# A minibinder against an Acidihalobacter STAS domain

The target was a STAS domain-containing protein from Acidihalobacter: MSAFLVRRDADGILHLQGELVARDLPGFLECLAAELQADVMGNITLDLAELDLLDATAVIGLLERLRGLADSGRTVVVRHAPQNLAHSLYRVGALSHPGLQLVEPREEEPYG

The starting design was an 80-residue helical minibinder: SSEEEKTLIVLAVMADFLAEGAEPKETFREILEEEGLPVKEAKKVFREIVENELPDLEKFFPKEAKNLKEALKFVESLPD

This is the structural model for those sequences.
């Protein structure tokens, strides 16, 4: 039984769903990489509305993957990022990269 | 360097979890072991992160500020 789902919709948006901890991260990133290889030419749009990152390793791993995708020259748009990811991207300066964008990060209080 | 960027990323993420109440001893031990960070550098970088965050946290999120201050006290007590 999988703790996560990576699903491409009819518009090509990748929906990342689930409650990730460190144990799930390698499989999750492998699934994400497989979906990205299916469309190597377009911008990447990710929807994280139903994704929760439950420990620091999960946040770090996804953050590093997003930076890597932007560094490879693809434009990565991240919609509805959970606040711990959005806050971390901001604090480490990752959003200064023109190929990585946040759109409407989730409306949770960061320290609620 | 890429090692400095990784240290910053790891400790910034850890600070967020600690502000929300994660146990400092368990969190620091596990993260340092998993990521292989030198304790002395981790202490220095974590102190800088906390010091940059505290002025706003004390004003707007006092519980989180208290949690980070307690975490910093623990981290400062670690032997190098």
């Amino acid at each position: 039984m999988s703790a996560f789902l990576v699903r491409r919709d009819a518009d090509g948006i990748l929906h990342l769903q689930g409650e990730l901890v460190a144990r799930d991260l390698p499989g999750f990133l492998e699934c994400l990489a497989a979906e990205l290889q299916a469309d190597v030419m377009g911008n990447i749009t990710l929807d994280l509305a139903e994704l929760d990152l439950l420990d620091a390793t999960a946040v770090i791993g996804l953050l590093e993957r997003l930076r890597g995708l932007a560094d490879s020259g693809r434009t990565v748009v991240v919609r509805h990022a959970p606040q711990n990811l959005a806050h971390s991207l901001y604090r480490v300066g990752a959003l200064s990269h023109p190929g990585l964008q946040l759109v409407e990060p989730r409306e949770e209080e960061p320290y609620g | 360097s890429s090692e400095e960027e990784k240290t910053l990323i790891v400790l910034a993420v850890m600070a967020d979890f600690l502000a929300e109440g994660a146990e400092p001893k368990e969190t620091f031990r596990e993260i340092l072991e998993e990521e292989g960070l030198p304790v002395k550098e981790a202490k220095k970088v974590f102190r800088e992160i906390v010091e940059n965050e505290l002025p706003d946290l004390e004003k707007f999120f006092p519980k989180e500020a208290k949690n980070l201050k307690e975490a910093l006290k623990f981290v400062e007590s670690l032997p190098d």

The site was mostly helical. The target's Ala56, Val59, Ile60, Leu63 and Val92 offered a nonpolar surface, bordered by Arg67, His87, Ser88 and Arg91. The binder laid its helix 1 across them, while a few other side chains reached Arg91 or Tyr111, in the target's C-terminal tail.

All the structures and binding changes here were predicted by computer, not observed. A script chose the changes, building each variant on the running best.

## Helix 1 and the target's tail

The variant carrying p.Val10Tyr and p.Glu64Tyr, modelled in complex with the target, was seemingly a weaker binder. Val10 in helix 1 had rested on the target's Ile60, and Glu64 in helix 4 on its Tyr111. The variant could not be placed reliably. A tyrosine ring may have been too bulky at position 10, though either change could have been responsible.

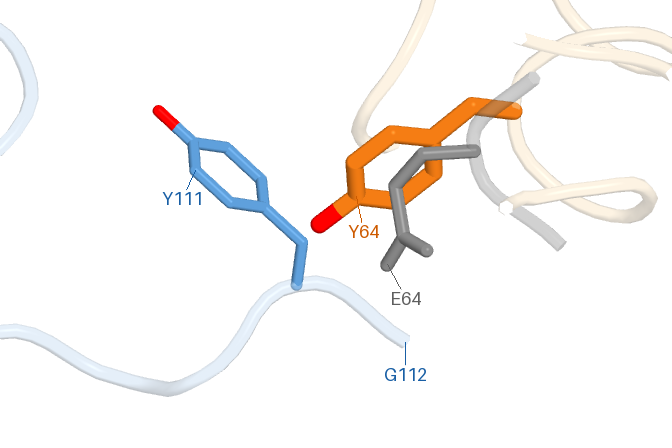
The p.Glu64Tyr change beside the target's Tyr111 and Gly112, with the old side chain gray, the new one orange and the target's residues blue. Only one of the repeated predictions is pictured each time, with dashes for its possible hydrogen bonds; the text counts only contacts that most of the models share.

Next came p.Glu20Ala, p.Glu53Val and p.Leu57Trp on the target: probable impairment. Glu20 had touched the target's Tyr111, Glu53 had paired with its Arg91, and Leu57 had no stable partner. No dependable pose emerged. Since valine cannot form a salt bridge, losing that pairing was one plausible cause.

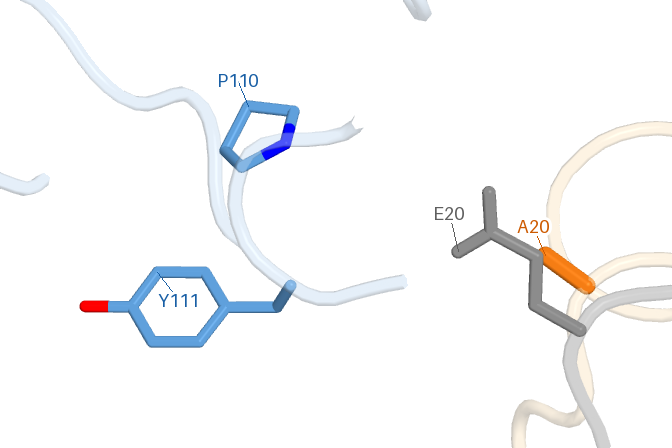
The p.Glu20Ala change near the target's Pro110 and Tyr111.

Our model estimated that p.Asp16Glu, alone in helix 1, boosted binding. Aspartate had hydrogen-bonded to the target's His87, Ser88 and Tyr111 and formed a salt bridge with Arg91. Glutamate kept the His87 bond and the bridge, and its longer chain lay against Asn84, His87, Arg91 and Tyr111. The binder's Lys6 also paired with the target's Glu64, and Leu8 met Val92. Extra reach may have helped in this setting, and the variant became the running best.

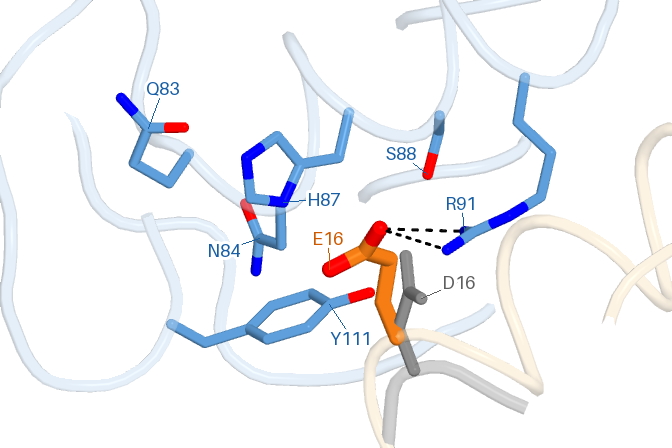
The p.Asp16Glu change among the target's Asn84, His87, Ser88, Arg91 and Tyr111.

With p.Glu16Asp, p.Phe61Asp and p.Glu64Lys, the binder was predicted to be weaker. Asp16 recovered the bond to the target's Ser88 but gave up glutamate's packing. Asp61, in a loop, hydrogen-bonded to Tyr111, while Lys64 in helix 4 paired with Glu108. The binder's Lys6 lost its salt bridge, and Ala19 and Leu57 left Tyr111. These losses perhaps outweighed the new polar contacts.

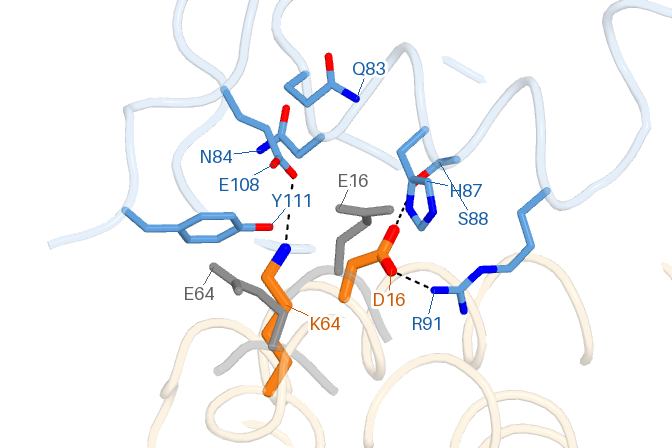
The p.Glu16Asp and p.Glu64Lys changes with the target's His87, Ser88, Arg91, Glu108 and Tyr111.

For p.Val39Leu with p.Glu64Lys, the forecast was a probable improvement. Position 39 in helix 3 stayed clear of the target, while Lys64 again traded Tyr111 for a salt bridge with Glu108. The binder's Phe61 shifted from Tyr111 toward Glu108 and Glu109. A positive charge plausibly suited this acidic tail, although the leucine may have contributed from within the binder. Both changes were carried forward.

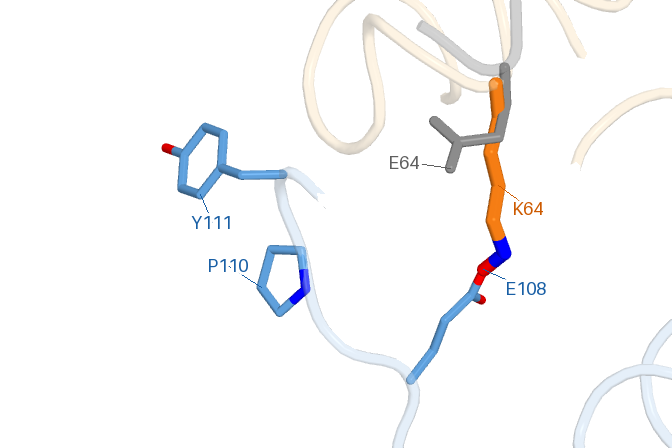
The p.Glu64Lys change beside the target's Glu108, Pro110 and Tyr111.

## The start of helix 1 and the rim

Our model estimated that p.Glu5Trp, p.Lys6Leu and p.Ile9Glu greatly diminished binding. Glu5 and Lys6 had formed salt bridges with the target's Arg67 and Glu64, respectively, and Ile9 had nestled against Ile60, Leu63 and Val92. The variant found no convincing placement. Burying a carboxylate among nonpolar groups is costly, which made position 9 a natural suspect.

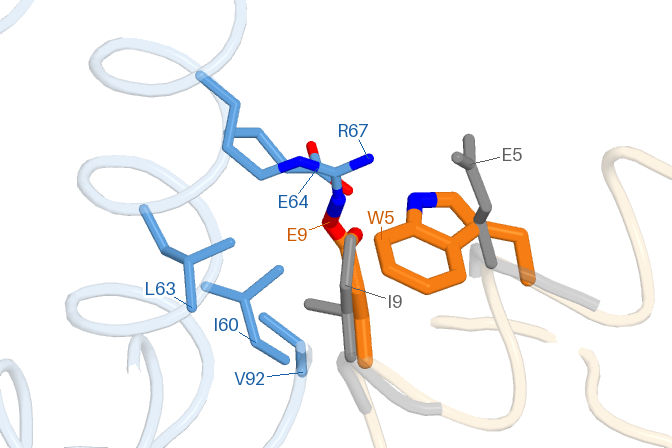
The p.Ile9Glu and p.Glu5Trp changes facing the target's Ile60, Leu63, Glu64, Arg67 and Val92.

The p.Phe61His variant, modelled on the target, was seemingly no different as a binder. Phenylalanine had touched the target's Glu108, Glu109 and Pro110; histidine kept only Pro110. The binder's Ile9 also shifted from the target's Ile60 to its Glu64. The loop's hold on the tail apparently mattered little, and the running best stood.

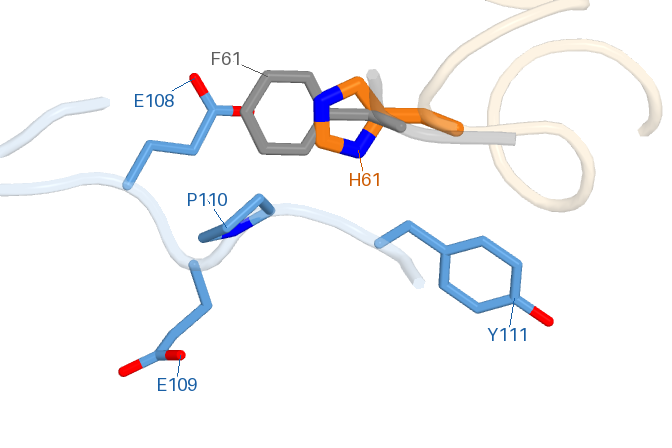
The p.Phe61His change alongside the target's Glu108, Glu109, Pro110 and Tyr111.

Then p.Lys6Leu, p.Leu11Ala and p.Lys25His on the target: probable improvement, and a large one. Leu6 lay against the target's Glu64 in place of the salt bridge. Neither position 11 in helix 1 nor position 25 in helix 2 made lasting target contact. Yet the binder's Phe17 now reached Asn84 and its Ile31 reached Ile60, while Phe61 left the tail's glutamates. The smaller alanine may have let the helices settle differently, but no change was isolated. The whole set entered the running best.

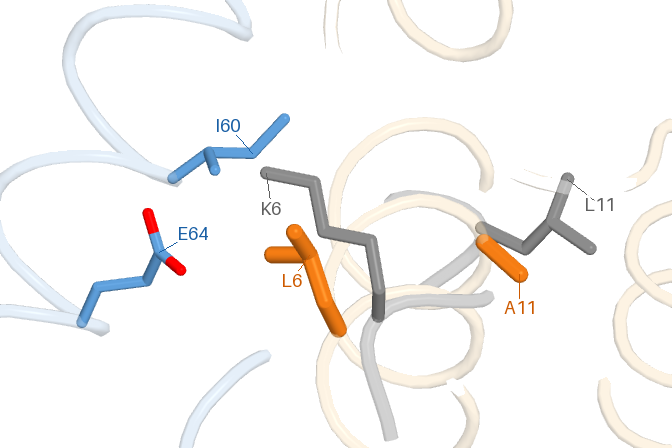
The p.Lys6Leu and p.Leu11Ala changes with the target's Ile60 and Glu64.

Our model estimated that p.Ala19Pro, p.Asn52Glu and p.Asn67Lys sharply diminished binding. These binder positions, in helices 1, 3 and 4, had no regular target partners, and the variant's pose was uncertain, so contacts offered no explanation. Proline lacks the backbone hydrogen that a helix needs and may have distorted helix 1.

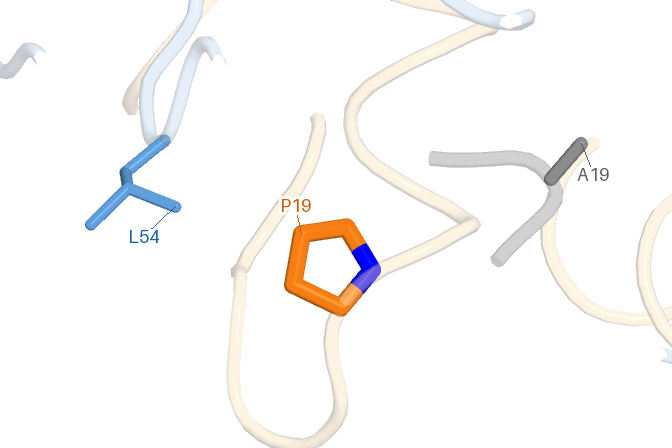
The p.Ala19Pro change near the target's Leu54, with the variant laid onto the earlier design's pose.

## Around the target's Arg91 and Ile60

The variant with p.Leu8Val, p.Glu53Val and p.Phe61Tyr was, as modelled, a much weaker binder. Val8 still met the target's Val92, and position 61 had no consistent contact before or after. Val53 in helix 3, however, only grazed Arg91, where glutamate had formed a salt bridge. The binder's Ala12 also lost its packing and backbone hydrogen bond to Arg91. A loosened hold on that arginine seemed the likeliest cause.

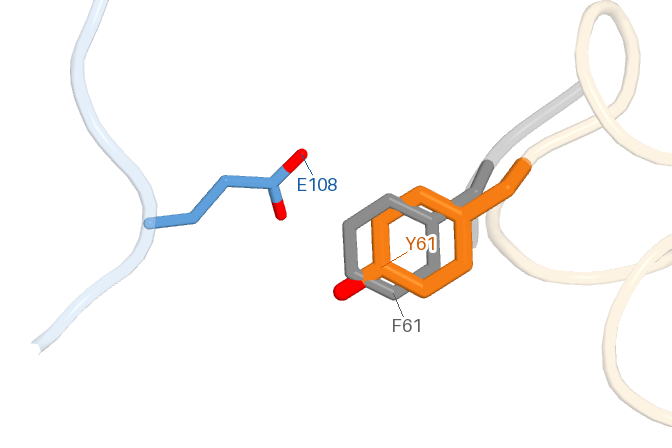
The p.Phe61Tyr change near the target's Glu108.

The pair p.Ile31Val and p.Glu53Asp on the target: probable impairment, by a wide margin. Asp53 preserved the salt bridge to the target's Arg91, but Val31 in helix 2, a carbon smaller than isoleucine, scarcely reached Ile60. New contacts from the binder's Ile9 to Arg67 and Phe61 to Glu108 did not compensate. Thinner packing or a less comfortable bridge could have been to blame.

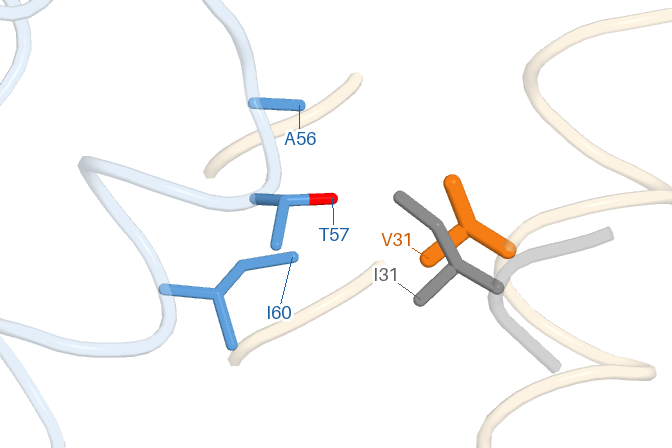
The p.Ile31Val change opposite the target's Ala56, Thr57 and Ile60.

Our model estimated that p.Glu16Lys, p.Ile31Leu and p.Ile49Met severely diminished binding. Glu16 had engaged the target's Asn84, His87 and Arg91, Ile31 had leaned on Ile60, and Ile49 in helix 3 on Arg91. No trustworthy complex resulted. Lysine would have put a positive charge beside the arginine, a likely source of repulsion, though the other changes also altered contacting shapes.

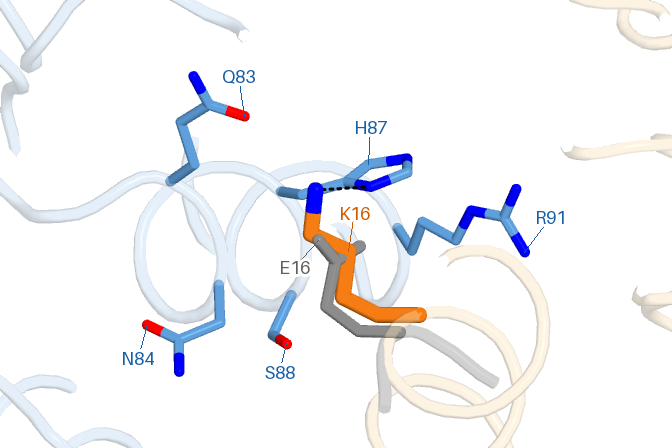
The p.Glu16Lys change among the target's Asn84, His87, Ser88 and Arg91.

The p.Val10Leu variant, modelled in complex, was seemingly a far weaker binder. Valine had sat snugly on the target's Ile60, whereas the larger leucine only brushed it. The binder's Leu6, Phe17 and Ile31 also lost their contacts with the target's Glu64, Asn84 and Ile60, respectively. This change came alone, so the lesson was unusually clean: being hydrophobic was apparently not enough, and position 10 needed the right shape.

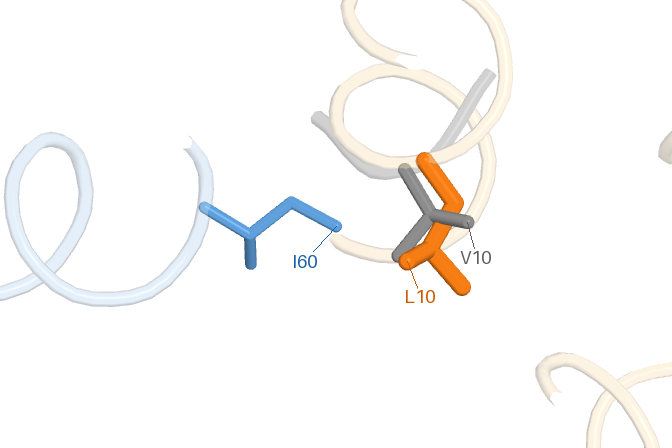
The p.Val10Leu change next to the target's Ile60.

## Along helix 1 and its neighbours

For p.Leu8Glu, p.Ala15Gln and p.Phe17Ile, the prediction was a large impairment. The binder adopted a different pose. Phe17 had covered the target's Leu54, Asp55, Ala56, Val59 and Asn84, but Ile17 held nothing steadily. Position 8 moved from Val92 to Tyr111, and position 15 from the edge of Arg91 to glancing contacts around Val59 and Ser88. Removing the ring and charging a nonpolar contact may together have unseated helix 1.

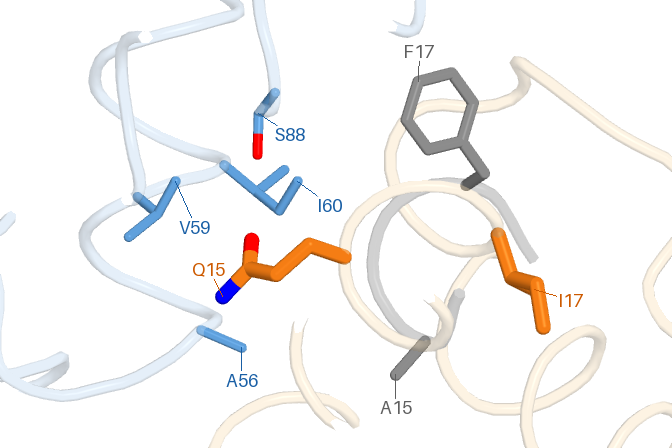
The p.Phe17Ile and p.Ala15Gln changes with the target's Ala56, Val59, Ile60 and Ser88, the old binder laid onto the new pose.

Our model estimated that p.Glu16Gln with p.Phe17Tyr greatly diminished binding, and it could not settle on a pose. Glutamine removed the charge that had paired with the target's Arg91. Tyrosine added a hydroxyl to the ring that had lain on Ala56 and Val59. Either small alteration might have upset the fit.

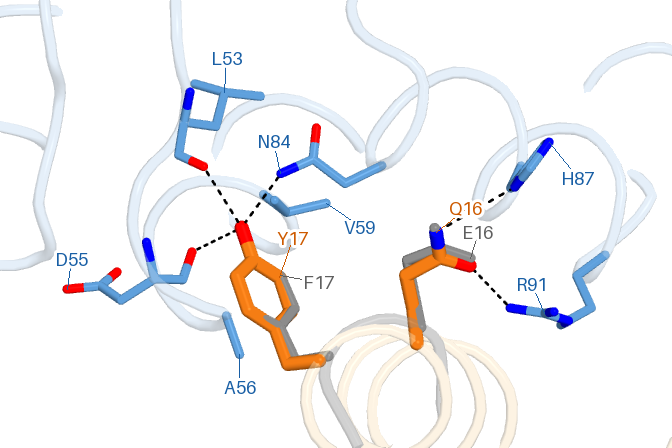
The p.Phe17Tyr and p.Glu16Gln changes facing the target's Asp55, Ala56, Val59, Asn84, His87 and Arg91.

The variant carrying p.Leu6Gln, p.Glu16Asp and p.Phe61Asp, modelled on the target, was seemingly a stronger binder. Gln6 only skimmed the target's Glu64, which the binder's Ile9 now touched. Asp16 lost glutamate's packing but retained the His87 hydrogen bond and the Arg91 salt bridge. Loop position 61 stayed free. The binder's Glu23 gained contact with Ala56, despite nearing the like-charged Asp55, while Phe17 left Asn84. Both aspartates had appeared earlier in a losing variant, so their effect probably depended on the surrounding sequence. This became the running best.

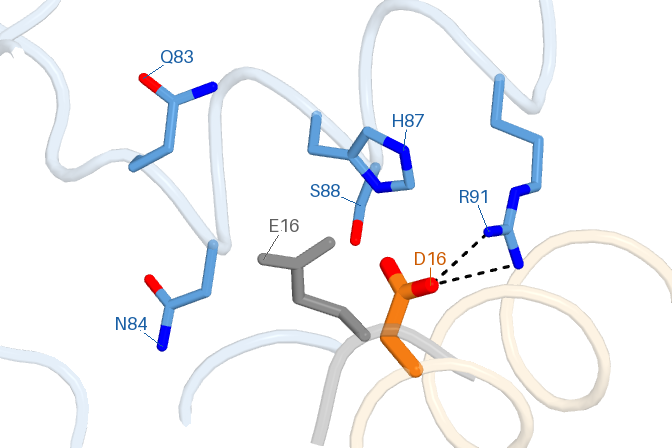
The p.Glu16Asp change among the target's Asn84, His87, Ser88 and Arg91.

Then p.Val10Ala and p.Ile31Val on the target: probable impairment, and a heavy one. Both side chains had pressed on the target's Ile60; Val31 still did, but Ala10 hardly reached it. The binder's Glu23 lost its hydrogen bond to the backbone of Ala56, although Asp16 gained one to Ser88. Shrinking both residues presumably left Ile60 poorly covered.

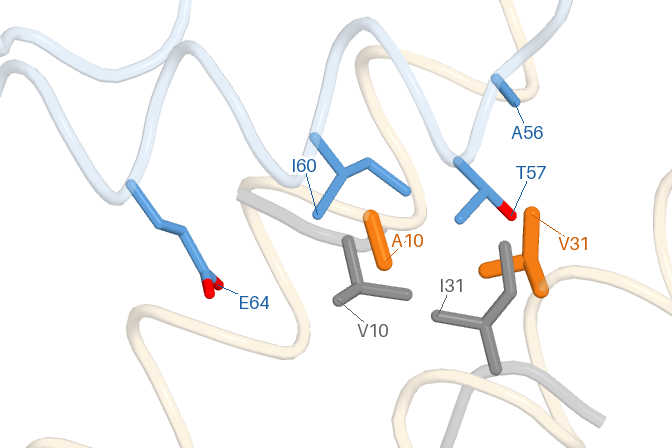
The p.Val10Ala and p.Ile31Val changes around the target's Ala56, Thr57, Ile60 and Glu64.

## The interface as a whole

The overall best design was: SSEEEQTLIVAAVMADFLAEGAEPHETFREILEEEGLPLKEAKKVFREIVENELPDLEKFDPKKAKNLKEALKFVESLPD

It differed from the start by p.Lys6Gln, p.Leu11Ala, p.Lys25His, p.Val39Leu, p.Phe61Asp and p.Glu64Lys, with position 16 back at aspartate. It was predicted to bind far better, through a confidently modelled interface.

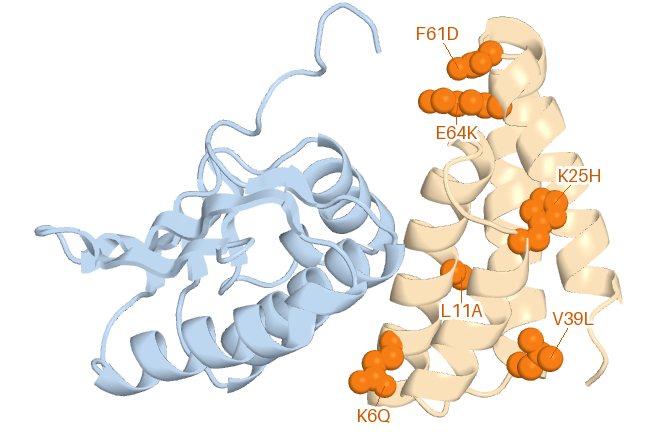
The final complex, with the target pale blue, the binder pale orange and the side chains that differ from the start as orange spheres.

The predictions favored a closely fitted nonpolar face on the binder: Leu8 on the target's Val92, Ile9 on Leu63 and its neighbours, Val13 and Phe17 over Ala56 and Val59, and Val10 with Ile31 on Ile60. The evidence was clearest for Val10, since the others changed only in groups or, like Val13, never.

They also favored surrounding the target's Arg91 with an acid at binder position 16, which also bonded His87, a glutamate at 53 and the backbone of Ala12. At the edges, the binder's Glu5 paired with Arg67 and its Glu23 bonded to the backbone of Ala56. Positions 6 and 61 accepted varied side chains, and steady contact with the target's tail appeared dispensable.

The modelled outcomes argued against resizing Val10 or Ile31, putting charge at 8 or 9, replacing Phe17, removing the acid at 16 or 53, and placing proline in helix 1.